Q: The target is a bacterial RNA-binding protein: MKAEPIAKTLEAVFHQICSSQKNQQQVIYEILNSELDEKESRHIQPWDFKDKVLTLRVDSPARMYSLNLKKAKLLKVLQEKAGKDIISEIRLRIGPVKQS

The starting binder is a nanobody: QVQLVESGGGLVQAGGSLRLACIASGRTADIYYAAWFRQAPGKEREFVAAIAWIVGNTYYGESVKGRFTISRDNAKNTVYLQMNRLKPEDTAVYFCAAQSRFPGRGLRPEDYDFWGQGTQVTVSS

Backbone model:
């Protein structure tokens, strides 16, 4: 575990910053990226975050299967760090993931 | 759309400390990660440290872990690199970089869209 969350202070900052749709998107994307291995994160692209649904694009069926196995845990972590009112669902779609 | 300006480089004795700063301006709301990379003569650019722009999670290269600390001052749009217990091997041009795109946490130079001009750090024995 490379970073320890500062849960109390971070929660207060999240509520202030997450007042806008764009800030909510960015917070969700940063938390998601912190929960993925570097290897995994290269194959998963946040596609959209709207109406409390985070849609992820995944670059292969094998990657989709792997991510589906931990989707519930990821959702729980996102809800814990960003707020239950902020995100309710993770949805997966197959498609190309932009690399450099 | 994002401009980065480094400062704080210089000459320092081995074992000493130095603090680099990187001031971001322009469309800073588009930044997802800010990072420091370094390049010694004749070598490729090496990842040093990165920080998530809002959440503040940090990541470090193995050669600097435990000695360097990256941080951000939200009010000043400034990213810092505190470098402690400096070694001659840390001598390099240090670059500030910003990533405005996913995927990945941006540990490679090609993951970064915007770059500063660099600041020289020289560690004497």
């Amino acid at each position: 575990m490379k970073a320890e969350p500062i849960a109390k202070t971070l929660e207060a900052v999240f509520h202030q910053i997450c007042s806008s749709q764009k800030n909510q998107q960015q917070v969700i994307y940063e938390i998601l990226n912190s929960e993925l291995d570097e290897k995994e994160s290269r194959h998963i692209q946040p596609w959209d975050f709207k109406d409390k649904v985070l849609t992820l694009r995944v670059d292969s069926p094998a990657r989709m299967y792997s991510l589906n196995l931990k989707k519930a845990k990821l959702l729980k972590v996102l809800q814990e760090k960003a707020g239950k009112d902020i995100i309710s669902e993770i949805r997966l779609r197959i498609g190309p993931v932009k690399q450099s | 759309q994002v401009q980065l300006v480094e400062s704080g480089g210089g000459l320092v004795q081995a074992g000493g400390s130095l603090r680099l700063a990187c001031i971001a301006s322009g469309r800073t709301a588009d930044i997802y990660y800010a990072a420091w990379f370094r390049q010694a003569p004749g070598k490729e650019r090496e990842f040093v440290a990165a920080i998530a722009w809002i959440v503040g999670n940090t990541y470090y290269g193995e050669s600097v872990k435990g000695r360097f600390t990256i941080s951000r001052d939200n009010a000043k749009n400034t990213v810092y690199l505190q470098m402690n217990r400096l070694k001659p091997e840390d001598t390099a041009v240090y670059f500030c970089a910003a990533q405005s795109r996913f995927p990945g946490r941006g540990l490679r130079p090609e993951d970064y869209d915007f770059w500063g001009q660099g600041t020289q750090v020289t560690v004497s024995s």

How does it sit?

A: Structures and changes in binding alike are computed here, not measured. Numbering is sequential along each chain, rather than by an antibody scheme. The binder's CDR1 and CDR2 loops lie along a target helix bearing K22, Q26, V27, Y29, E30 and N33. CDR3 touches that helix too, and reaches the target's E38 and R42 on another helix and P46 on a strand. This design is the initial baseline.

Q: Is this binder improved by Y to L at position 32 and E to Y at position 110?

A: It appears not; predicted binding worsens. Binder Y32, in CDR1, rests against target Q26 and Y29, while E110, in CDR3, only grazes target S100. The variant cannot be placed reliably, so its contacts are unknown. Losing the ring's broad surface may matter, but either replacement could be responsible.

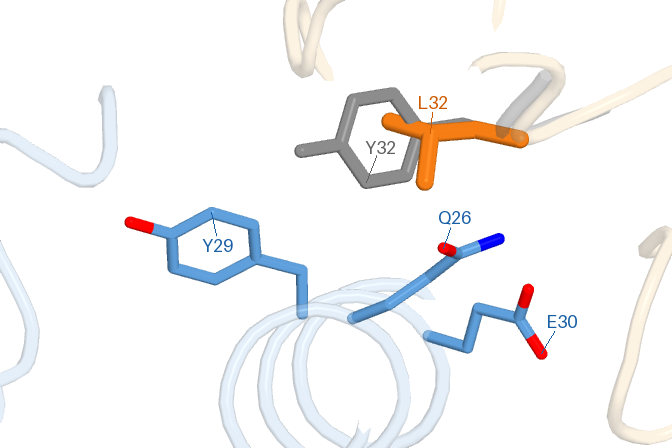
Y to L at position 32 near target Q26, Y29 and E30, with the old side chain gray, the new one orange and target residues blue. Each close-up shows one of several predicted models, with close polar atoms joined by dashes; only those that persist from model to model count as bonds in the text.

Q: Do A to V at position 29 and Y to F at position 33 favour or disfavour binding?

A: They are predicted to disfavour it, leaving no dependable pose. In CDR1, A29 brushes target K22 and Q26, and Y33 hydrogen-bonds to target N33. Phenylalanine lacks the hydroxyl for that bond, a plausible cost, though the bulkier valine may contribute.

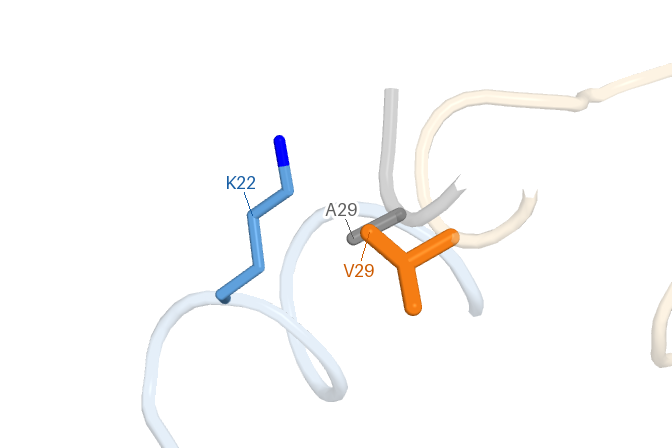
A to V at position 29, beside target K22.

Q: What is the consequence of Y to H at position 32 with P to Y at position 103?

A: Essentially unaltered binding is predicted. Binder H32 keeps the contact with target Q26 but loses Y29. In CDR3, P103 lies against target R42 and V97, whereas tyrosine finds no stable partner. The lost contacts seem dispensable, and the baseline stays.

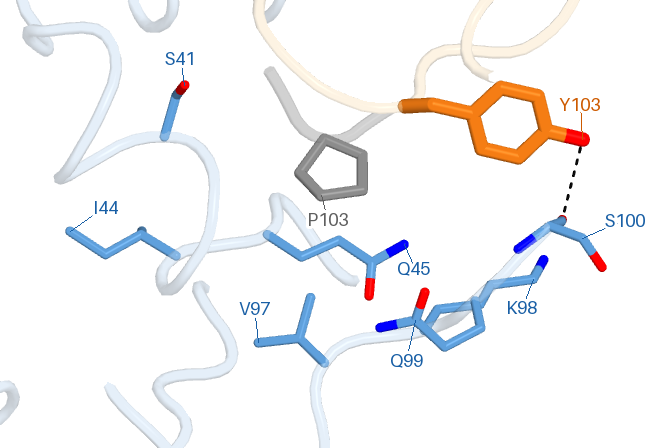
P to Y at position 103, with target S41, I44, Q45 and V97 to S100.

Q: Are R to N at position 105 and L to T at position 107 likely to be harmful?

A: Yes, the prediction is weaker binding. Both CDR3 residues lean on target E38, and R105 also hydrogen-bonds to the backbone of target N33 and L36. No trustworthy pose emerges; the shorter side chains may fall short of this patch, and asparagine gives up a positive charge near acidic residues.

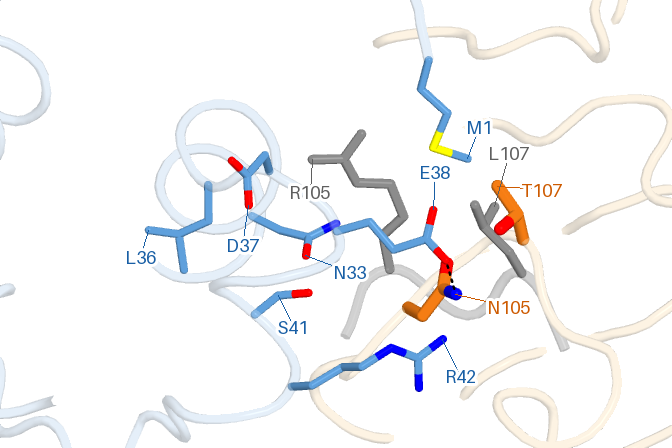
R to N at position 105 and L to T at position 107, with target N33, L36, D37, E38 and R42.

Q: Do V to H at position 55 and F to Y at position 102 improve the binder?

A: Apparently not; modelled binding worsens and the pose becomes uncertain. In CDR2, V55 nestles against target F14, V27 and E30, with a backbone hydrogen bond to E30. In CDR3, F102 meets target Y29, N33 and P46. Both replacements add bulk and polarity, which these largely nonpolar contacts may not accommodate.

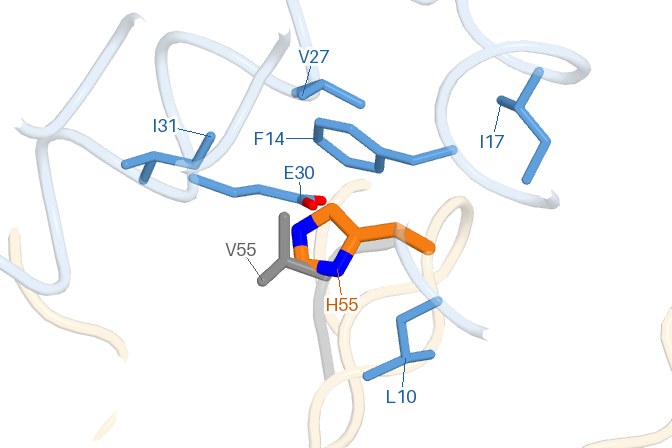
V to H at position 55, among target F14, I17, V27, E30 and I31.

Q: Comment on how R to Y at position 101 and F to T at position 102 affect binding.

A: They are predicted neither to favour nor to disfavour it. Binder R101 has no lasting contact, but tyrosine rests on target P46 and hydrogen-bonds to its backbone. T102 trades the phenylalanine's contacts for target S100, and binder I54 leaves target I17. Gains may offset losses, and neither replacement is kept.

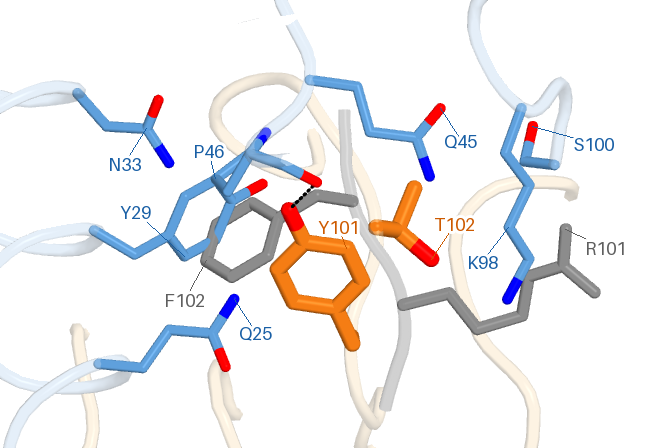
R to Y at position 101 and F to T at position 102, with target Y29, N33, P46 and S100.

Q: Summarise the effect of F to I at position 102 with E to A at position 110.

A: Computed binding is about the same, so the baseline stands. Binder I102 still meets target Y29 and P46, though not N33, and A110 loses a faint touch on target S100. An aliphatic side chain seems able to do much of the ring's job.

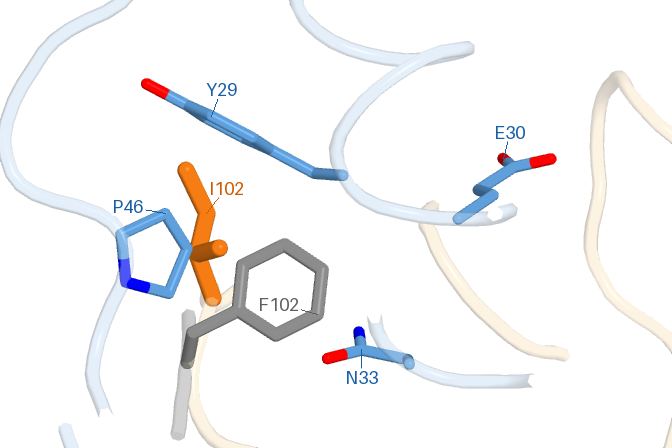
F to I at position 102, beside target Y29, E30, N33 and P46.

Q: Are A to S at position 29 and I to L at position 54 likely to be harmful?

A: No, they are predicted to be beneficial, and this design becomes the baseline. Binder S29 skims target K22 and Q26 just as alanine does. In CDR2, L54 keeps isoleucine's contacts with target Q26 and V27 and the backbone bond to E30, but touches N23 instead of I17. Leucine's shape may fit better, though the credit cannot be divided.

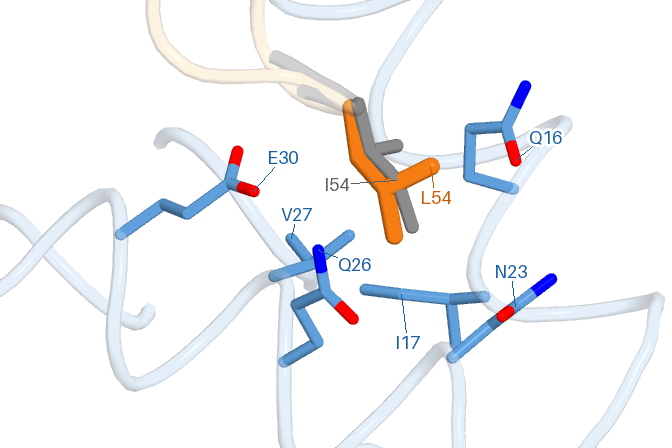
I to L at position 54, among target I17, N23, Q26, V27 and E30.

Q: Is the baseline improved by L to Q at position 54 and R to S at position 101?

A: It appears not; predicted binding falls. Binder Q54 leaves target V27 and E30 for K22, N23 and Q26, and S101 loses a marginal contact with target S100. The pose shifts. Binder Y32 gains contacts with target K22, Q25 and Q26, but binder I31 loses its backbone bond to Q26, as do W53 and V55 to target E30. A nonpolar residue at 54 may help keep CDR2 seated.

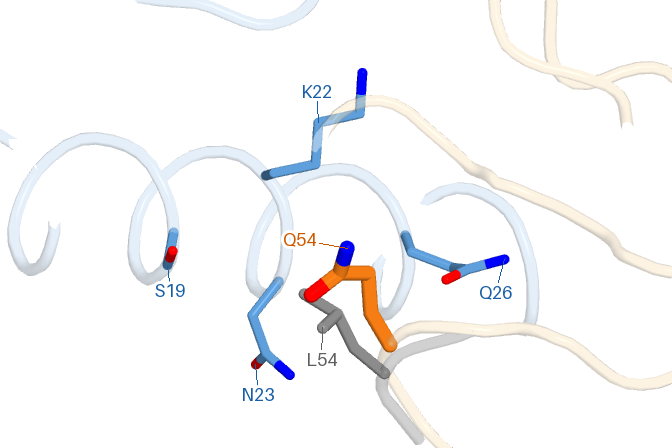
L to Q at position 54, the old binder overlaid on the new pose, near target K22, N23 and Q26.

Q: Do G to P at position 56 and R to N at position 101 favour or disfavour binding?

A: They strongly disfavour it in the prediction, which gives no reliable pose. Binder G56 only brushes target E30, and R101 target S100, so lost contacts explain little. Proline restricts the backbone and could distort the adjoining CDR2 residues that hold E30.

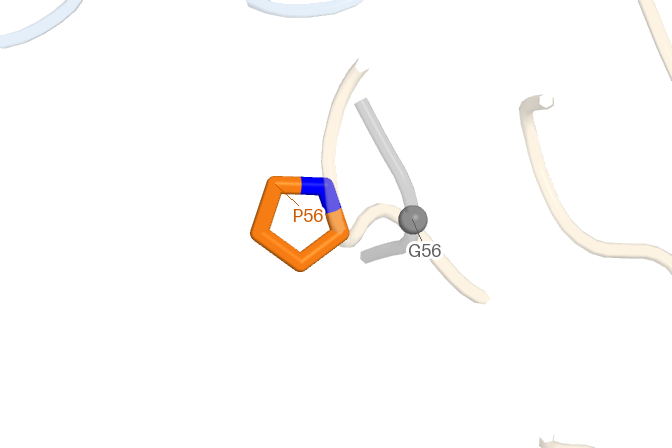
G to P at position 56, with no target residue near enough to draw.

Q: What follows from A to M at position 52 with F to Y at position 102?

A: Reduced binding is expected, with the binder's placement unresolved. In CDR2, A52 sits against target E30, where methionine may lack room. Binder F102 only grazes target Y29 in this baseline, but tyrosine there has also appeared in an earlier weaker design, so both replacements are suspect.

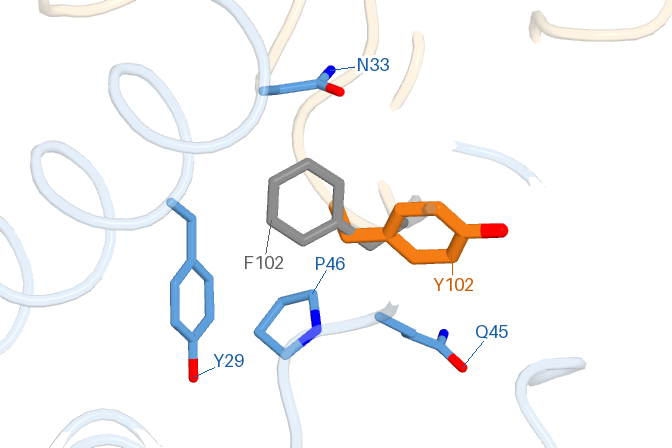
F to Y at position 102, near target Y29, N33, Q45 and P46.

Q: Are Y to F at position 33 and R to S at position 105 likely to be harmful?

A: Yes, a large loss is predicted. Binder Y33 hydrogen-bonds to target N33, and R105 to the backbone of target L36. The pose is too uncertain to read, but phenylalanine cannot make the former bond and serine is probably too short for the latter.

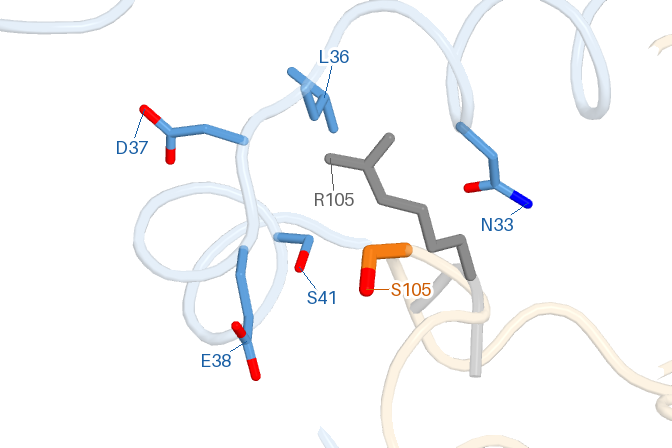
R to S at position 105, with target N33, L36, D37, E38 and S41.

Q: Do Y to W at position 33 and L to I at position 107 make a better binder?

A: It seems not; computed binding worsens greatly, with no settled pose. Tryptophan is larger and cannot put a hydrogen-bond donor where tyrosine's hydroxyl meets target N33. Isoleucine branches closer to the backbone and may spoil leucine's fit against target E38.

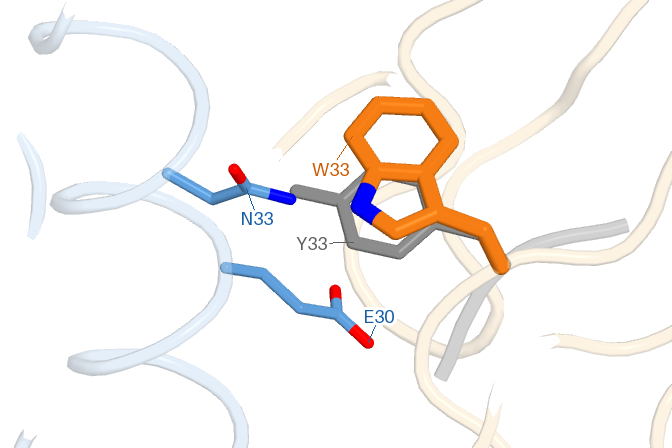
Y to W at position 33, beside target E30 and N33.

Q: Comment on Y to F at position 33 together with L to F at position 54.

A: The pair is predicted to disfavour binding heavily, and no credible arrangement is found. The hydroxyl that bonds to target N33 is again missing, while a rigid ring may crowd the space leucine fills among target N23, Q26 and V27.

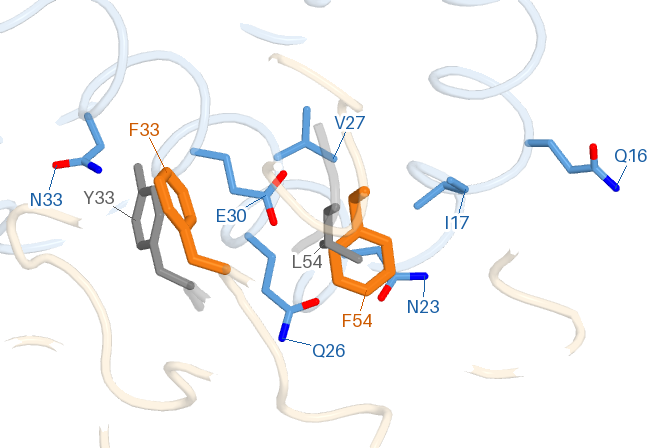
Y to F at position 33 and L to F at position 54, with target N23, Q26, V27, E30 and N33.

Q: Summarise the consequence of A to H at position 52 with W to E at position 53.

A: Greatly reduced binding is predicted, without a dependable pose. Binder A52 touches target E30, and W53 bonds to it through the backbone. Histidine may crowd that glutamate, and another negative charge nearby could repel it.

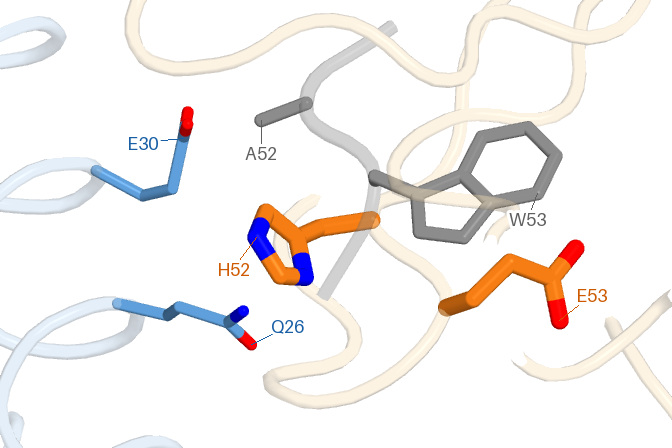
A to H at position 52 and W to E at position 53, beside target Q26 and E30.

Q: Are L to N at position 54 and F to Y at position 102 likely to be harmful?

A: Yes, very much so in the prediction, and the pose is uncertain. Polar asparagine probably replaces leucine poorly against target V27, echoing glutamine. Tyrosine at 102, near target Y29, again clouds the attribution.

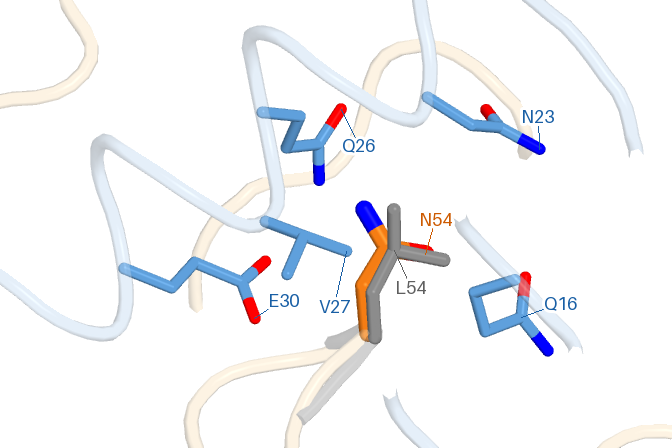
L to N at position 54, overlaid on the baseline pose, near target N23, Q26, V27 and E30.

Q: Is the binder improved by V to T at position 55 and P to R at position 103?

A: It appears so; predicted binding rises, and this becomes the baseline. Threonine, shaped like valine, keeps the contacts with target V27 and E30 and the backbone bond, while its hydroxyl adds a hydrogen bond to E30. R103 has no steady partner, where proline brushes target S41, I44, V97 and K98.

The pose shifts: binder S29 gains a backbone bond to target K22 as binder D30 loses its salt bridge there, and binder F102 and R105 regain contact with target N33. The hydroxyl is an attractive explanation, but removing proline could also help CDR3 settle.

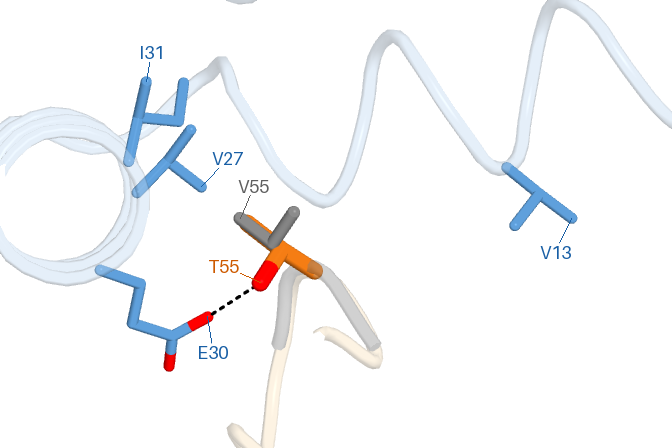
V to T at position 55, among target V13, V27, E30 and I31.

Q: Do Y to R at position 32 and Y to L at position 59 favour or disfavour binding?

A: They are predicted to favour it, and both are carried forward. Binder R32 gives up tyrosine's contact with target Y29 but stays against Q26 and hydrogen-bonds to it, despite the like charge of target K22 nearby. In CDR2, L59 loses a light touch on target N33 and S34. Binder F102 leaves N33, gaining target Q26 and E30 and a backbone bond to Q45. The gain may come from these new contacts, though neither replacement is isolated.

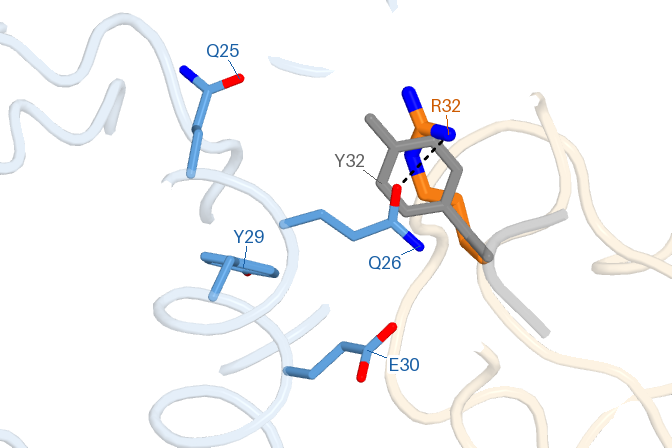
Y to R at position 32, beside target Q25, Q26, Y29 and E30.

Q: Which design is best overall?

A: This last one, with a confidently modelled interface and far better predicted binding than the start. It carries S29, R32, L54, T55, L59 and R103.

Its sequence is: QVQLVESGGGLVQAGGSLRLACIASGRTSDIRYAAWFRQAPGKEREFVAAIAWLTGNTLYGESVKGRFTISRDNAKNTVYLQMNRLKPEDTAVYFCAAQSRFRGRGLRPEDYDFWGQGTQVTVSS

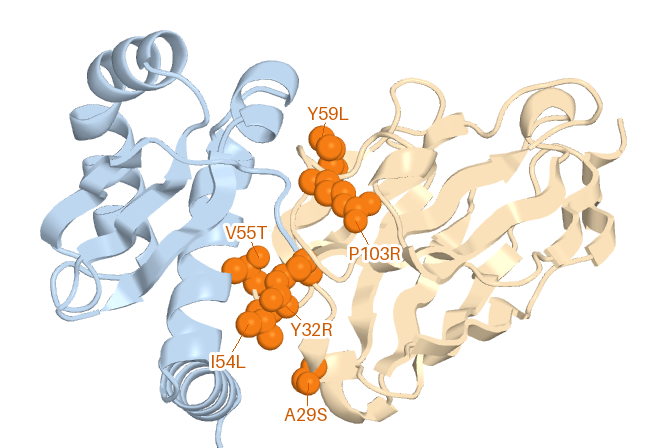
The final complex, target pale blue and binder pale orange, with side chains that differ from the start as orange spheres.

Q: What does this target want from a binder?

A: The predictions favour a close hold on the target helix around Q26, V27, E30 and N33. On the binder, that means small alanine at 52, leucine at 54, compact threonine at 55 to hydrogen-bond with target E30, and an undisturbed CDR2 backbone. In CDR1, they favour arginine at 32 reaching target Q26 and tyrosine at 33 bonding to target N33. In CDR3, the best design keeps R105 and L107 at target E38, D111 paired with target R42, and phenylalanine at 102, where smaller residues can be tolerated.

They argue against replacing binder Y33, shortening R105, bulk at 52 or 55, polar or aromatic residues at 54, proline at 56 and tyrosine at 102. Since every replacement comes paired with another, these preferences remain inferences.